Biochemist: Which surface of the target does the binder cover? The target is an acyl carrier protein from Alphaproteobacteria, paired with a 94-residue minibinder.

Target sequence: MNSALLNVILTAIRNALSEVTERPVAALSLDMKLDRDFDLDSFMFVQFLLSLEDKVENLRFDPLALGEADFNVIGNLATYISSQALAKAP

Starting binder: SRRRRIEAKAAELRRLVLELPGGRSPAVQEILERQIEVIQTRATEALAERLMDKLVSDYARAVENKDEVSPRYVELMAYHLLAEVEKEVERAAQ

Predicted complex (target, then binder):
Amino acid sequence: MNSALLNVILTAIRNALSEVTERPVAALSLDMKLDRDFDLDSFMFVQFLLSLEDKVENLRFDPLALGEADFNVIGNLATYISSQALAKAP
Amino acid sequence: SRRRRIEAKAAELRRLVLELPGGRSPAVQEILERQIEVIQTRATEALAERLMDKLVSDYARAVENKDEVSPRYVELMAYHLLAEVEKEVERAAQ
């Protein structure tokens, strides 16, 4: 994943986290965990995913992917979002 | 009994969702009822009780915050909670 695309994705993640937690969110690292580092519970996690769908054009989480990938880890989430952006033709 | 407690929690969950903006929509109600049925038919009673507890707790918080619900929200919540419980069961077995 190139650096520019990663920065765009992490910015969307920061903005969605800030919206759901109602707090400013500093720079993210890929090894951060949503439940441990941002205190997201299940409700906030789903609100966060919906916020991301609103912020990233054409992003739609596959419900089955929630069981297969550990989206609690920010790096895994960024990878999934990247795959969705690349799969959408230019 | 546990079965009776699970049914009571399902009734509470239905009440909570009806209090939320968007909760009365037919699409939300249809997905919610399907979720309740899946939990009650595919989960052990112990798992079903834990899932219902988490749902009731989470939707009670949503009511306090006046959060809006949608069919998409209910769908994603159901899959997320199931995935969380499956991870918990796997961790306990190790």

Structural biologist: A largely hydrophobic helical face bearing the target's Phe43, Val46 and Leu50, with its Pro63 and Leu64 alongside and its charged Asp41, Glu53 and Arg60 at the rim. The binder covers it with helix 4, part of helix 3 and the connecting loop. All structures and binding outcomes here are computed predictions, not measurements.

Biochemist: The first trial is p.Arg61Gln, in binder helix 3, where arginine forms a salt bridge with target Asp41. Is that an improvement or a regression?

Structural biologist: A predicted regression. The variant has no reliable placement on the target. Glutamine is neutral, so the starting design may depend on positive charge here.

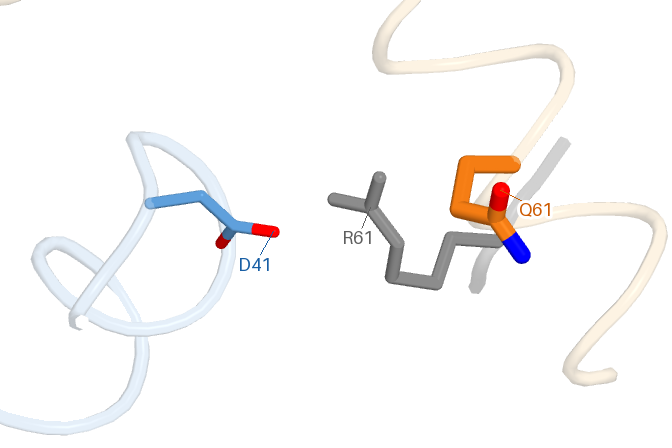
The p.Arg61Gln replacement beside target Asp41, with the old side chain gray, the new one orange and target residues blue. Throughout, dashed lines are the polar contacts of just the one model drawn; a bond that most other predictions lack is treated as absent in the text.

Biochemist: Is p.Arg61Asn, at the same salt bridge, an upgrade?

Structural biologist: No, a large predicted downgrade, with an uncertain pose. Asparagine is neutral and shorter still, probably sacrificing both charge and reach.

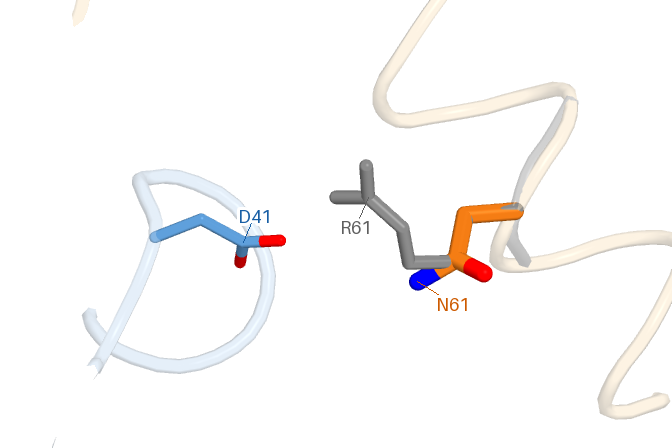
The p.Arg61Asn variant laid onto the earlier design's pose, near target Asp41.

Biochemist: In helix 4, binder Glu75 rests against target Pro63. Do you estimate that p.Glu75Asn improves, impairs or maintains binding?

Structural biologist: Likely impairs. No dependable arrangement emerges; asparagine may be too short to lean on the proline ring.

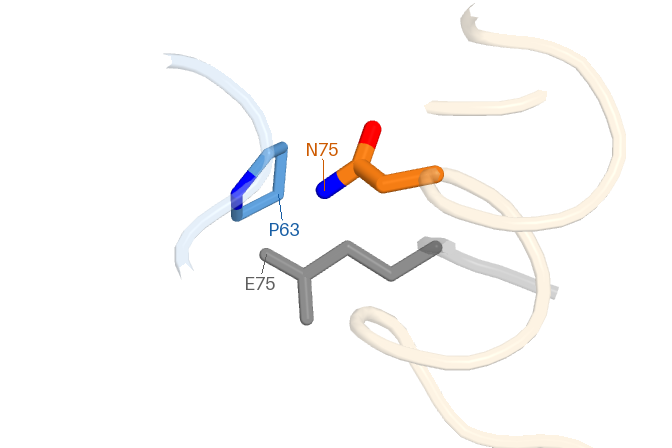
The p.Glu75Asn replacement beside target Pro63.

Biochemist: Binder Leu81, also in helix 4, only grazes target Ser42. Would you keep p.Leu81Tyr or drop it?

Structural biologist: Drop it; predicted binding suffers. The new contacts are uncertain, but a bulky aromatic ring may fit poorly there.

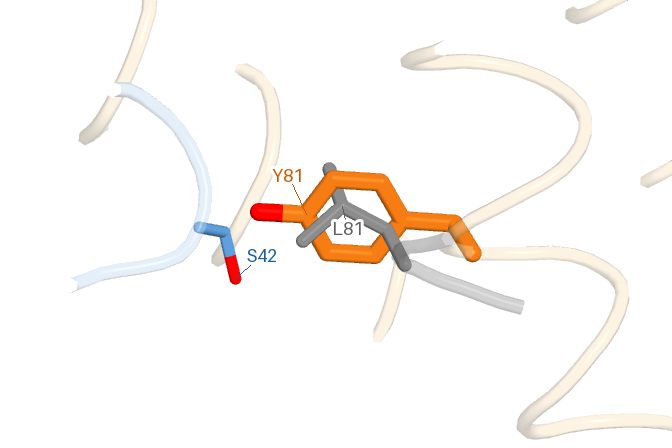
The p.Leu81Tyr replacement beside target Ser42.

Biochemist: Binder Leu76, in helix 4, sits against target Leu50. Is p.Leu76Trp an improvement or a regression over the baseline?

Structural biologist: A large predicted regression, without a convincing pose. Tryptophan is hydrophobic too, but probably too big for the space.

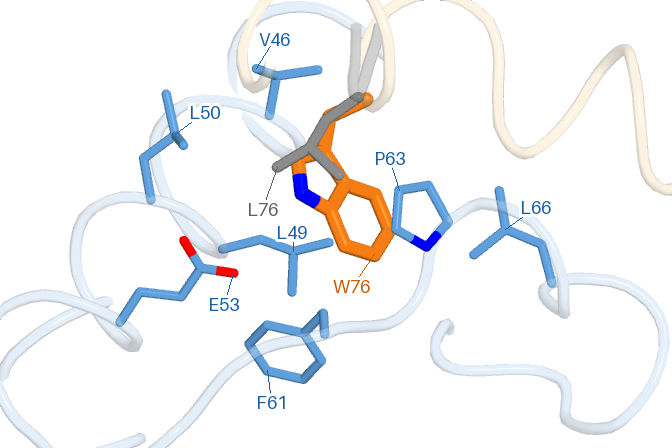
The p.Leu76Trp replacement among target Val46, Leu50, Phe61 and Pro63.

Biochemist: Further along that helix, binder Ala83 brushes target Leu66 and Gly67. Is p.Ala83Arg an upgrade?

Structural biologist: No, a steep downgrade in the prediction. The binder's position becomes unclear; a long, charged side chain may crowd a spot where a methyl group fits.

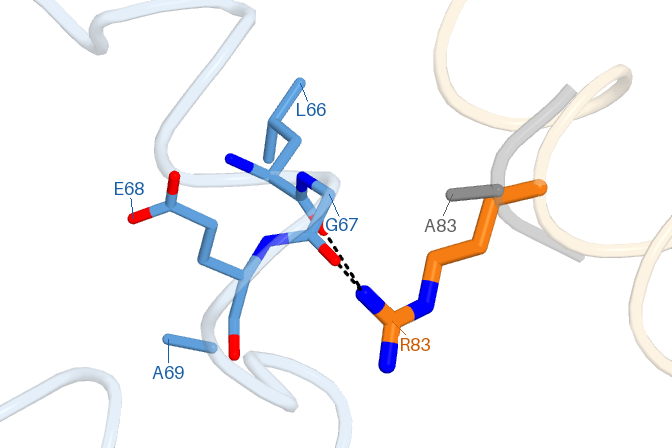
The p.Ala83Arg replacement near target Leu66, Gly67, Glu68 and Ala69.

Biochemist: Back at the binder leucine touching target Leu50, what is your estimate for p.Leu76Gln?

Structural biologist: It likely impairs binding severely. There is no trustworthy pose, but burying a polar amide against hydrophobic residues is plausibly costly.

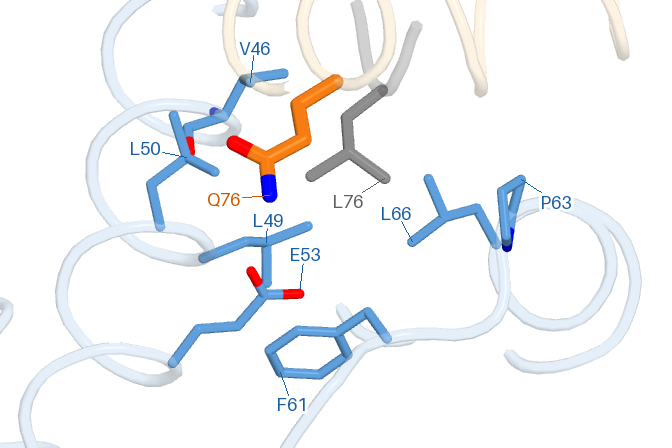
The p.Leu76Gln variant laid onto the earlier design's pose, near target Val46, Leu50 and Pro63.

Biochemist: Asp67, in the binder's loop, lies against target Phe43. Keep or drop p.Asp67Glu?

Structural biologist: Drop it; binding is expected to weaken, and the placement is unresolved. The charge is unchanged, so the extra length may suit this loop poorly.

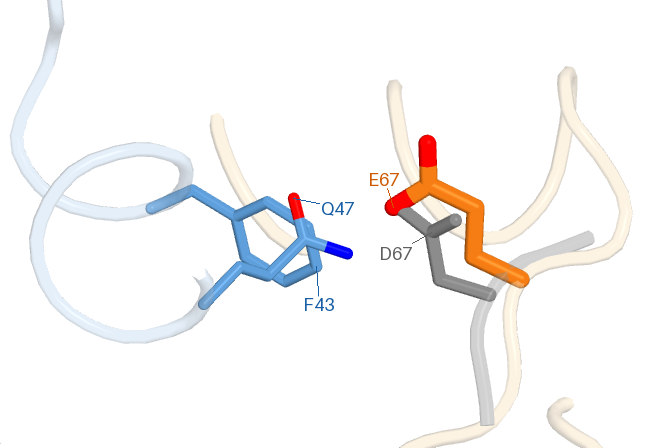
The p.Asp67Glu variant laid onto the earlier design's pose, near target Phe43 and Gln47.

Biochemist: With p.Leu76Ala, the binder side chain meeting target Leu50 shrinks. Improvement or regression?

Structural biologist: A computed regression, though milder than with tryptophan or glutamine. The pose is again uncertain. Alanine probably leaves a gap, and together these replacements suggest a need for a medium-sized hydrophobic residue.

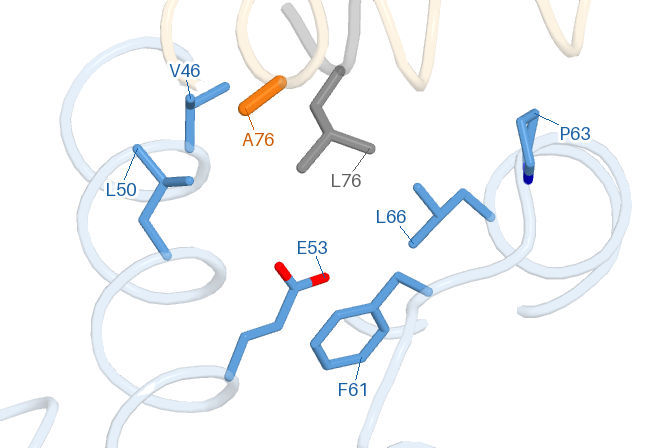
The p.Leu76Ala replacement among target Val46, Leu50 and Pro63.

Biochemist: Is p.Arg61Lys, at the binder's salt bridge to target Asp41, an upgrade?

Structural biologist: No, more of a predicted sidegrade, so the starting design remains the baseline. Lysine makes no persistent target contact yet fares better than the neutral amides, suggesting that charge matters more here than a fixed bridge.

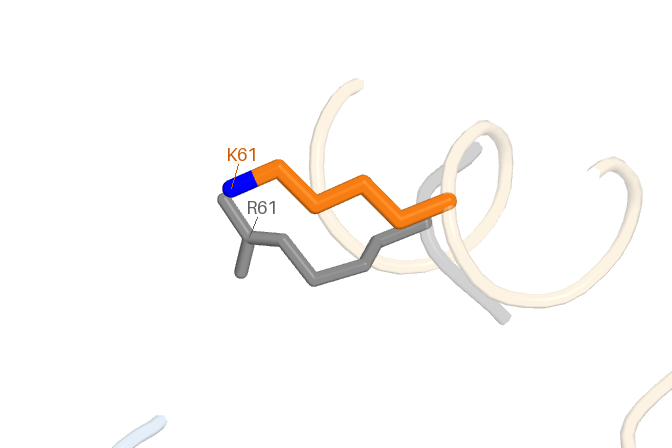
The p.Arg61Lys replacement, with the old binder laid onto the new pose and no target residue close enough to draw.

Biochemist: Binder Asp58, in helix 3, contacts target Phe43. Does p.Asp58Glu improve, impair or maintain binding?

Structural biologist: It likely improves it greatly, and this variant becomes the baseline. Glutamate only skims target Ser42 and Phe43, while binder Arg61 loses its bridge to target Asp41 and binder Leu76 loses its packing against target Leu50. These contacts don't explain the gain. Glutamate favors helices more than aspartate does, so it may steady helix 3.

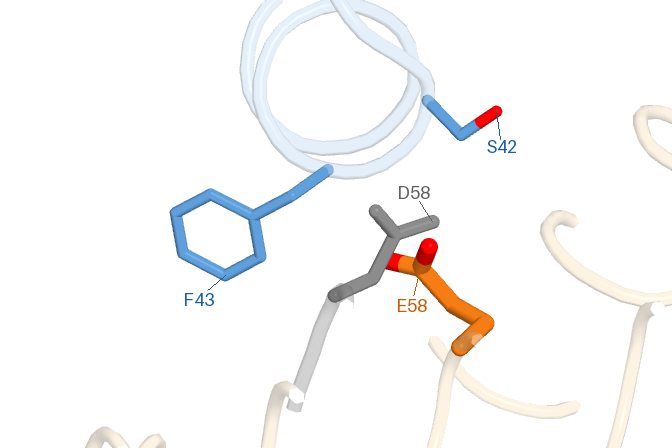
The p.Asp58Glu replacement beside target Ser42 and Phe43.

Biochemist: Binder Tyr79, in helix 4, lies across target Pro63 and Leu64. Would you keep p.Tyr79Arg?

Structural biologist: Drop it; modelled binding suffers badly. Arginine retains the proline contact but loses the leucine, probably because a flexible, charged chain covers this hydrophobic patch less well.

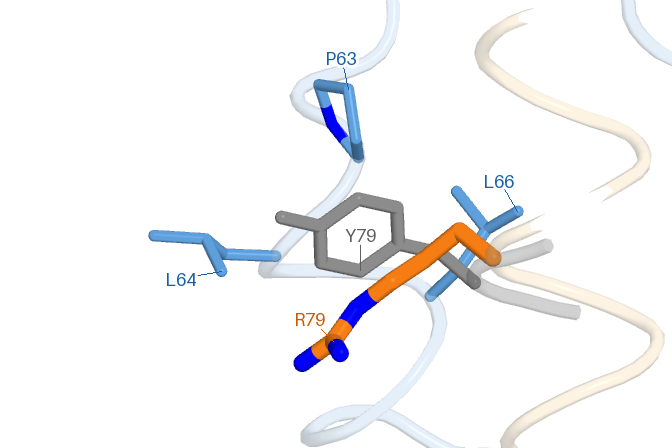
The p.Tyr79Arg replacement near target Pro63, Leu64 and Leu66.

Biochemist: The binder's new Glu58 lightly touches target Ser42 and Phe43. Is p.Glu58Thr an improvement or a regression?

Structural biologist: A predicted regression, so glutamate stays. Threonine grazes the same residues, while binder Arg61, Ala62 and Tyr73 regain contact with target Asp41, Phe43 and Gln47, respectively. Those gains don't account for the result; beta-branched threonine may, like aspartate, support the helix less well.

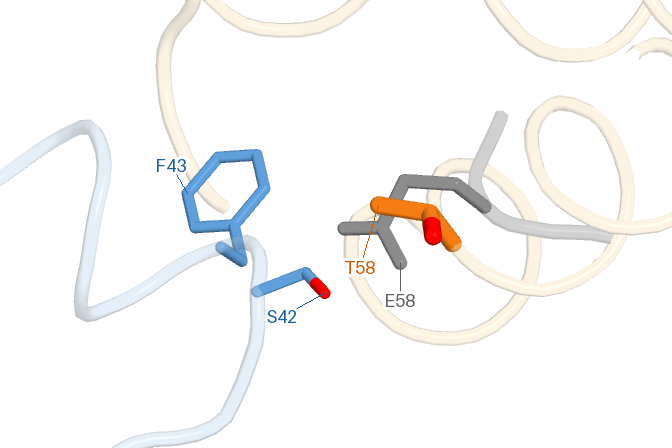
The p.Glu58Thr replacement beside target Ser42 and Phe43.

Biochemist: Is p.Tyr79Trp, changing the binder ring over target Pro63 and Leu64, an upgrade?

Structural biologist: No, a major computed downgrade. Tryptophan keeps only the proline contact, and binder Leu76 loses the packing it has against that proline in the baseline. Aromaticity alone seems insufficient; tyrosine's shape may be what reaches target Leu64.

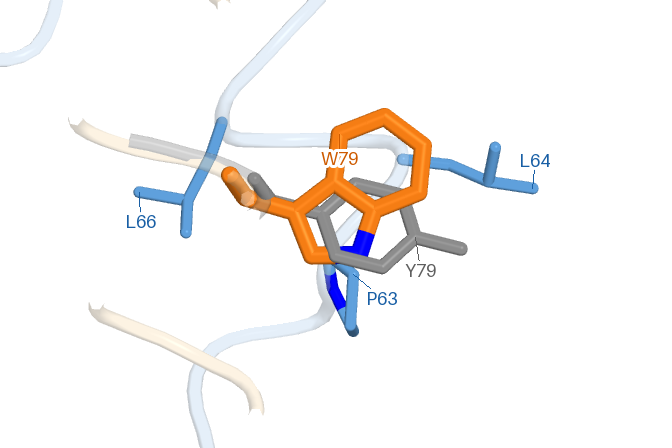
The p.Tyr79Trp replacement near target Pro63, Leu64 and Leu66.

Biochemist: Binder Tyr73, in helix 4, nestles against target Phe43, Val46 and Leu50. What is your estimate for p.Tyr73Phe?

Structural biologist: It likely improves binding, and it joins p.Asp58Glu in the baseline. Phenylalanine keeps those contacts and adds target Gln47. Binder Ala62 and Met77 pick up target Phe43, though that methionine leaves target Ser42 and binder Lys87 loses its salt bridge to target Asp70. Removing the hydroxyl probably makes the ring easier to bury.

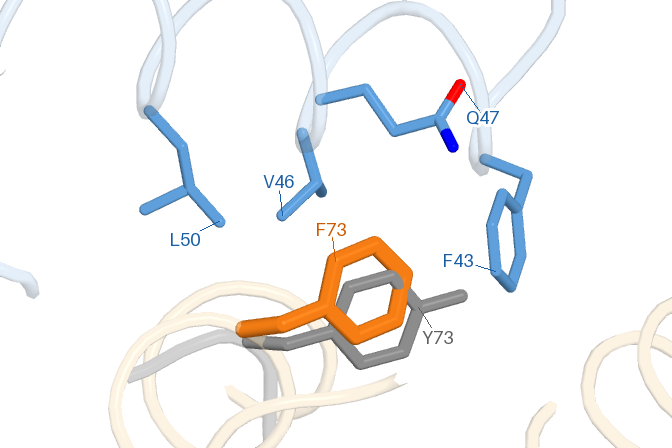
The p.Tyr73Phe replacement among target Phe43, Val46, Gln47 and Leu50.

Biochemist: In this baseline, binder Arg61 again bridges to target Asp41. Would you keep or drop p.Arg61Gln here?

Structural biologist: Either way; predicted binding hardly shifts, so the baseline retains arginine. Glutamine finds no lasting target contact. The same replacement hurts the starting design, which suggests that the revised binder depends less on this charge.

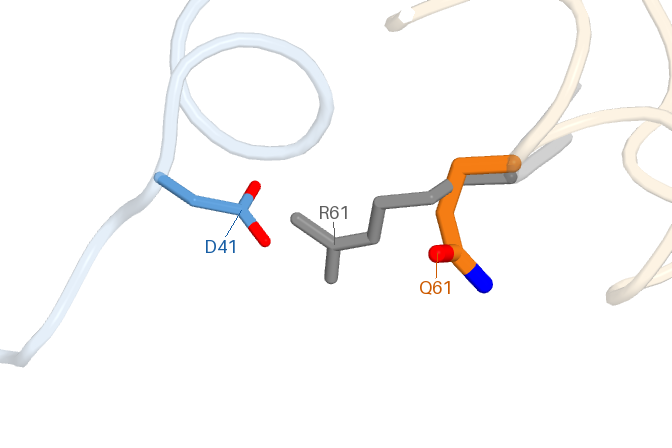
The p.Arg61Gln replacement beside target Asp41.

Biochemist: Which design comes out best overall?

Structural biologist: The one carrying p.Asp58Glu and p.Tyr73Phe. It is predicted to bind far better than the start, with a confidently modelled interface.

Final binder: SRRRRIEAKAAELRRLVLELPGGRSPAVQEILERQIEVIQTRATEALAERLMDKLVSEYARAVENKDEVSPRFVELMAYHLLAEVEKEVERAAQ

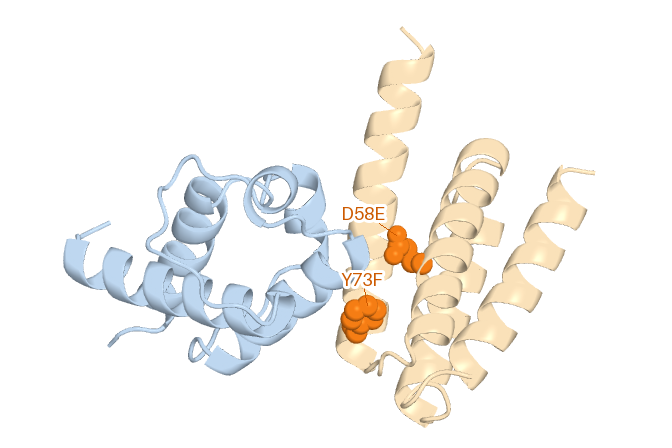
The whole final complex, with the target pale blue, the binder pale orange and the side chains from p.Asp58Glu and p.Tyr73Phe as orange spheres.

Biochemist: So what does this target want from a binder?

Structural biologist: The predictions favor closely fitted hydrophobic side chains along helix 4: binder Phe73 and Met77 over target Phe43 and Val46, a medium-sized Leu76 against target Pro63, and Tyr79 spanning target Pro63 and Leu64. Binder Arg72 adds a salt bridge to target Glu53, and binder His80 a hydrogen bond to target Ser42, though no trial tests those two or the methionine. On binder helix 3, they favor glutamate at 58 despite its scant contact, while positive charge at 61 seems to matter in the starting design but little in the final one.

In the binder, they disfavor a much larger, smaller or polar residue at 76, arginine or tryptophan at 79, and threonine at 58. They also argue against the bulkier replacements tried at 67, 81 and 83, and against trading Glu75 for a shorter, neutral asparagine.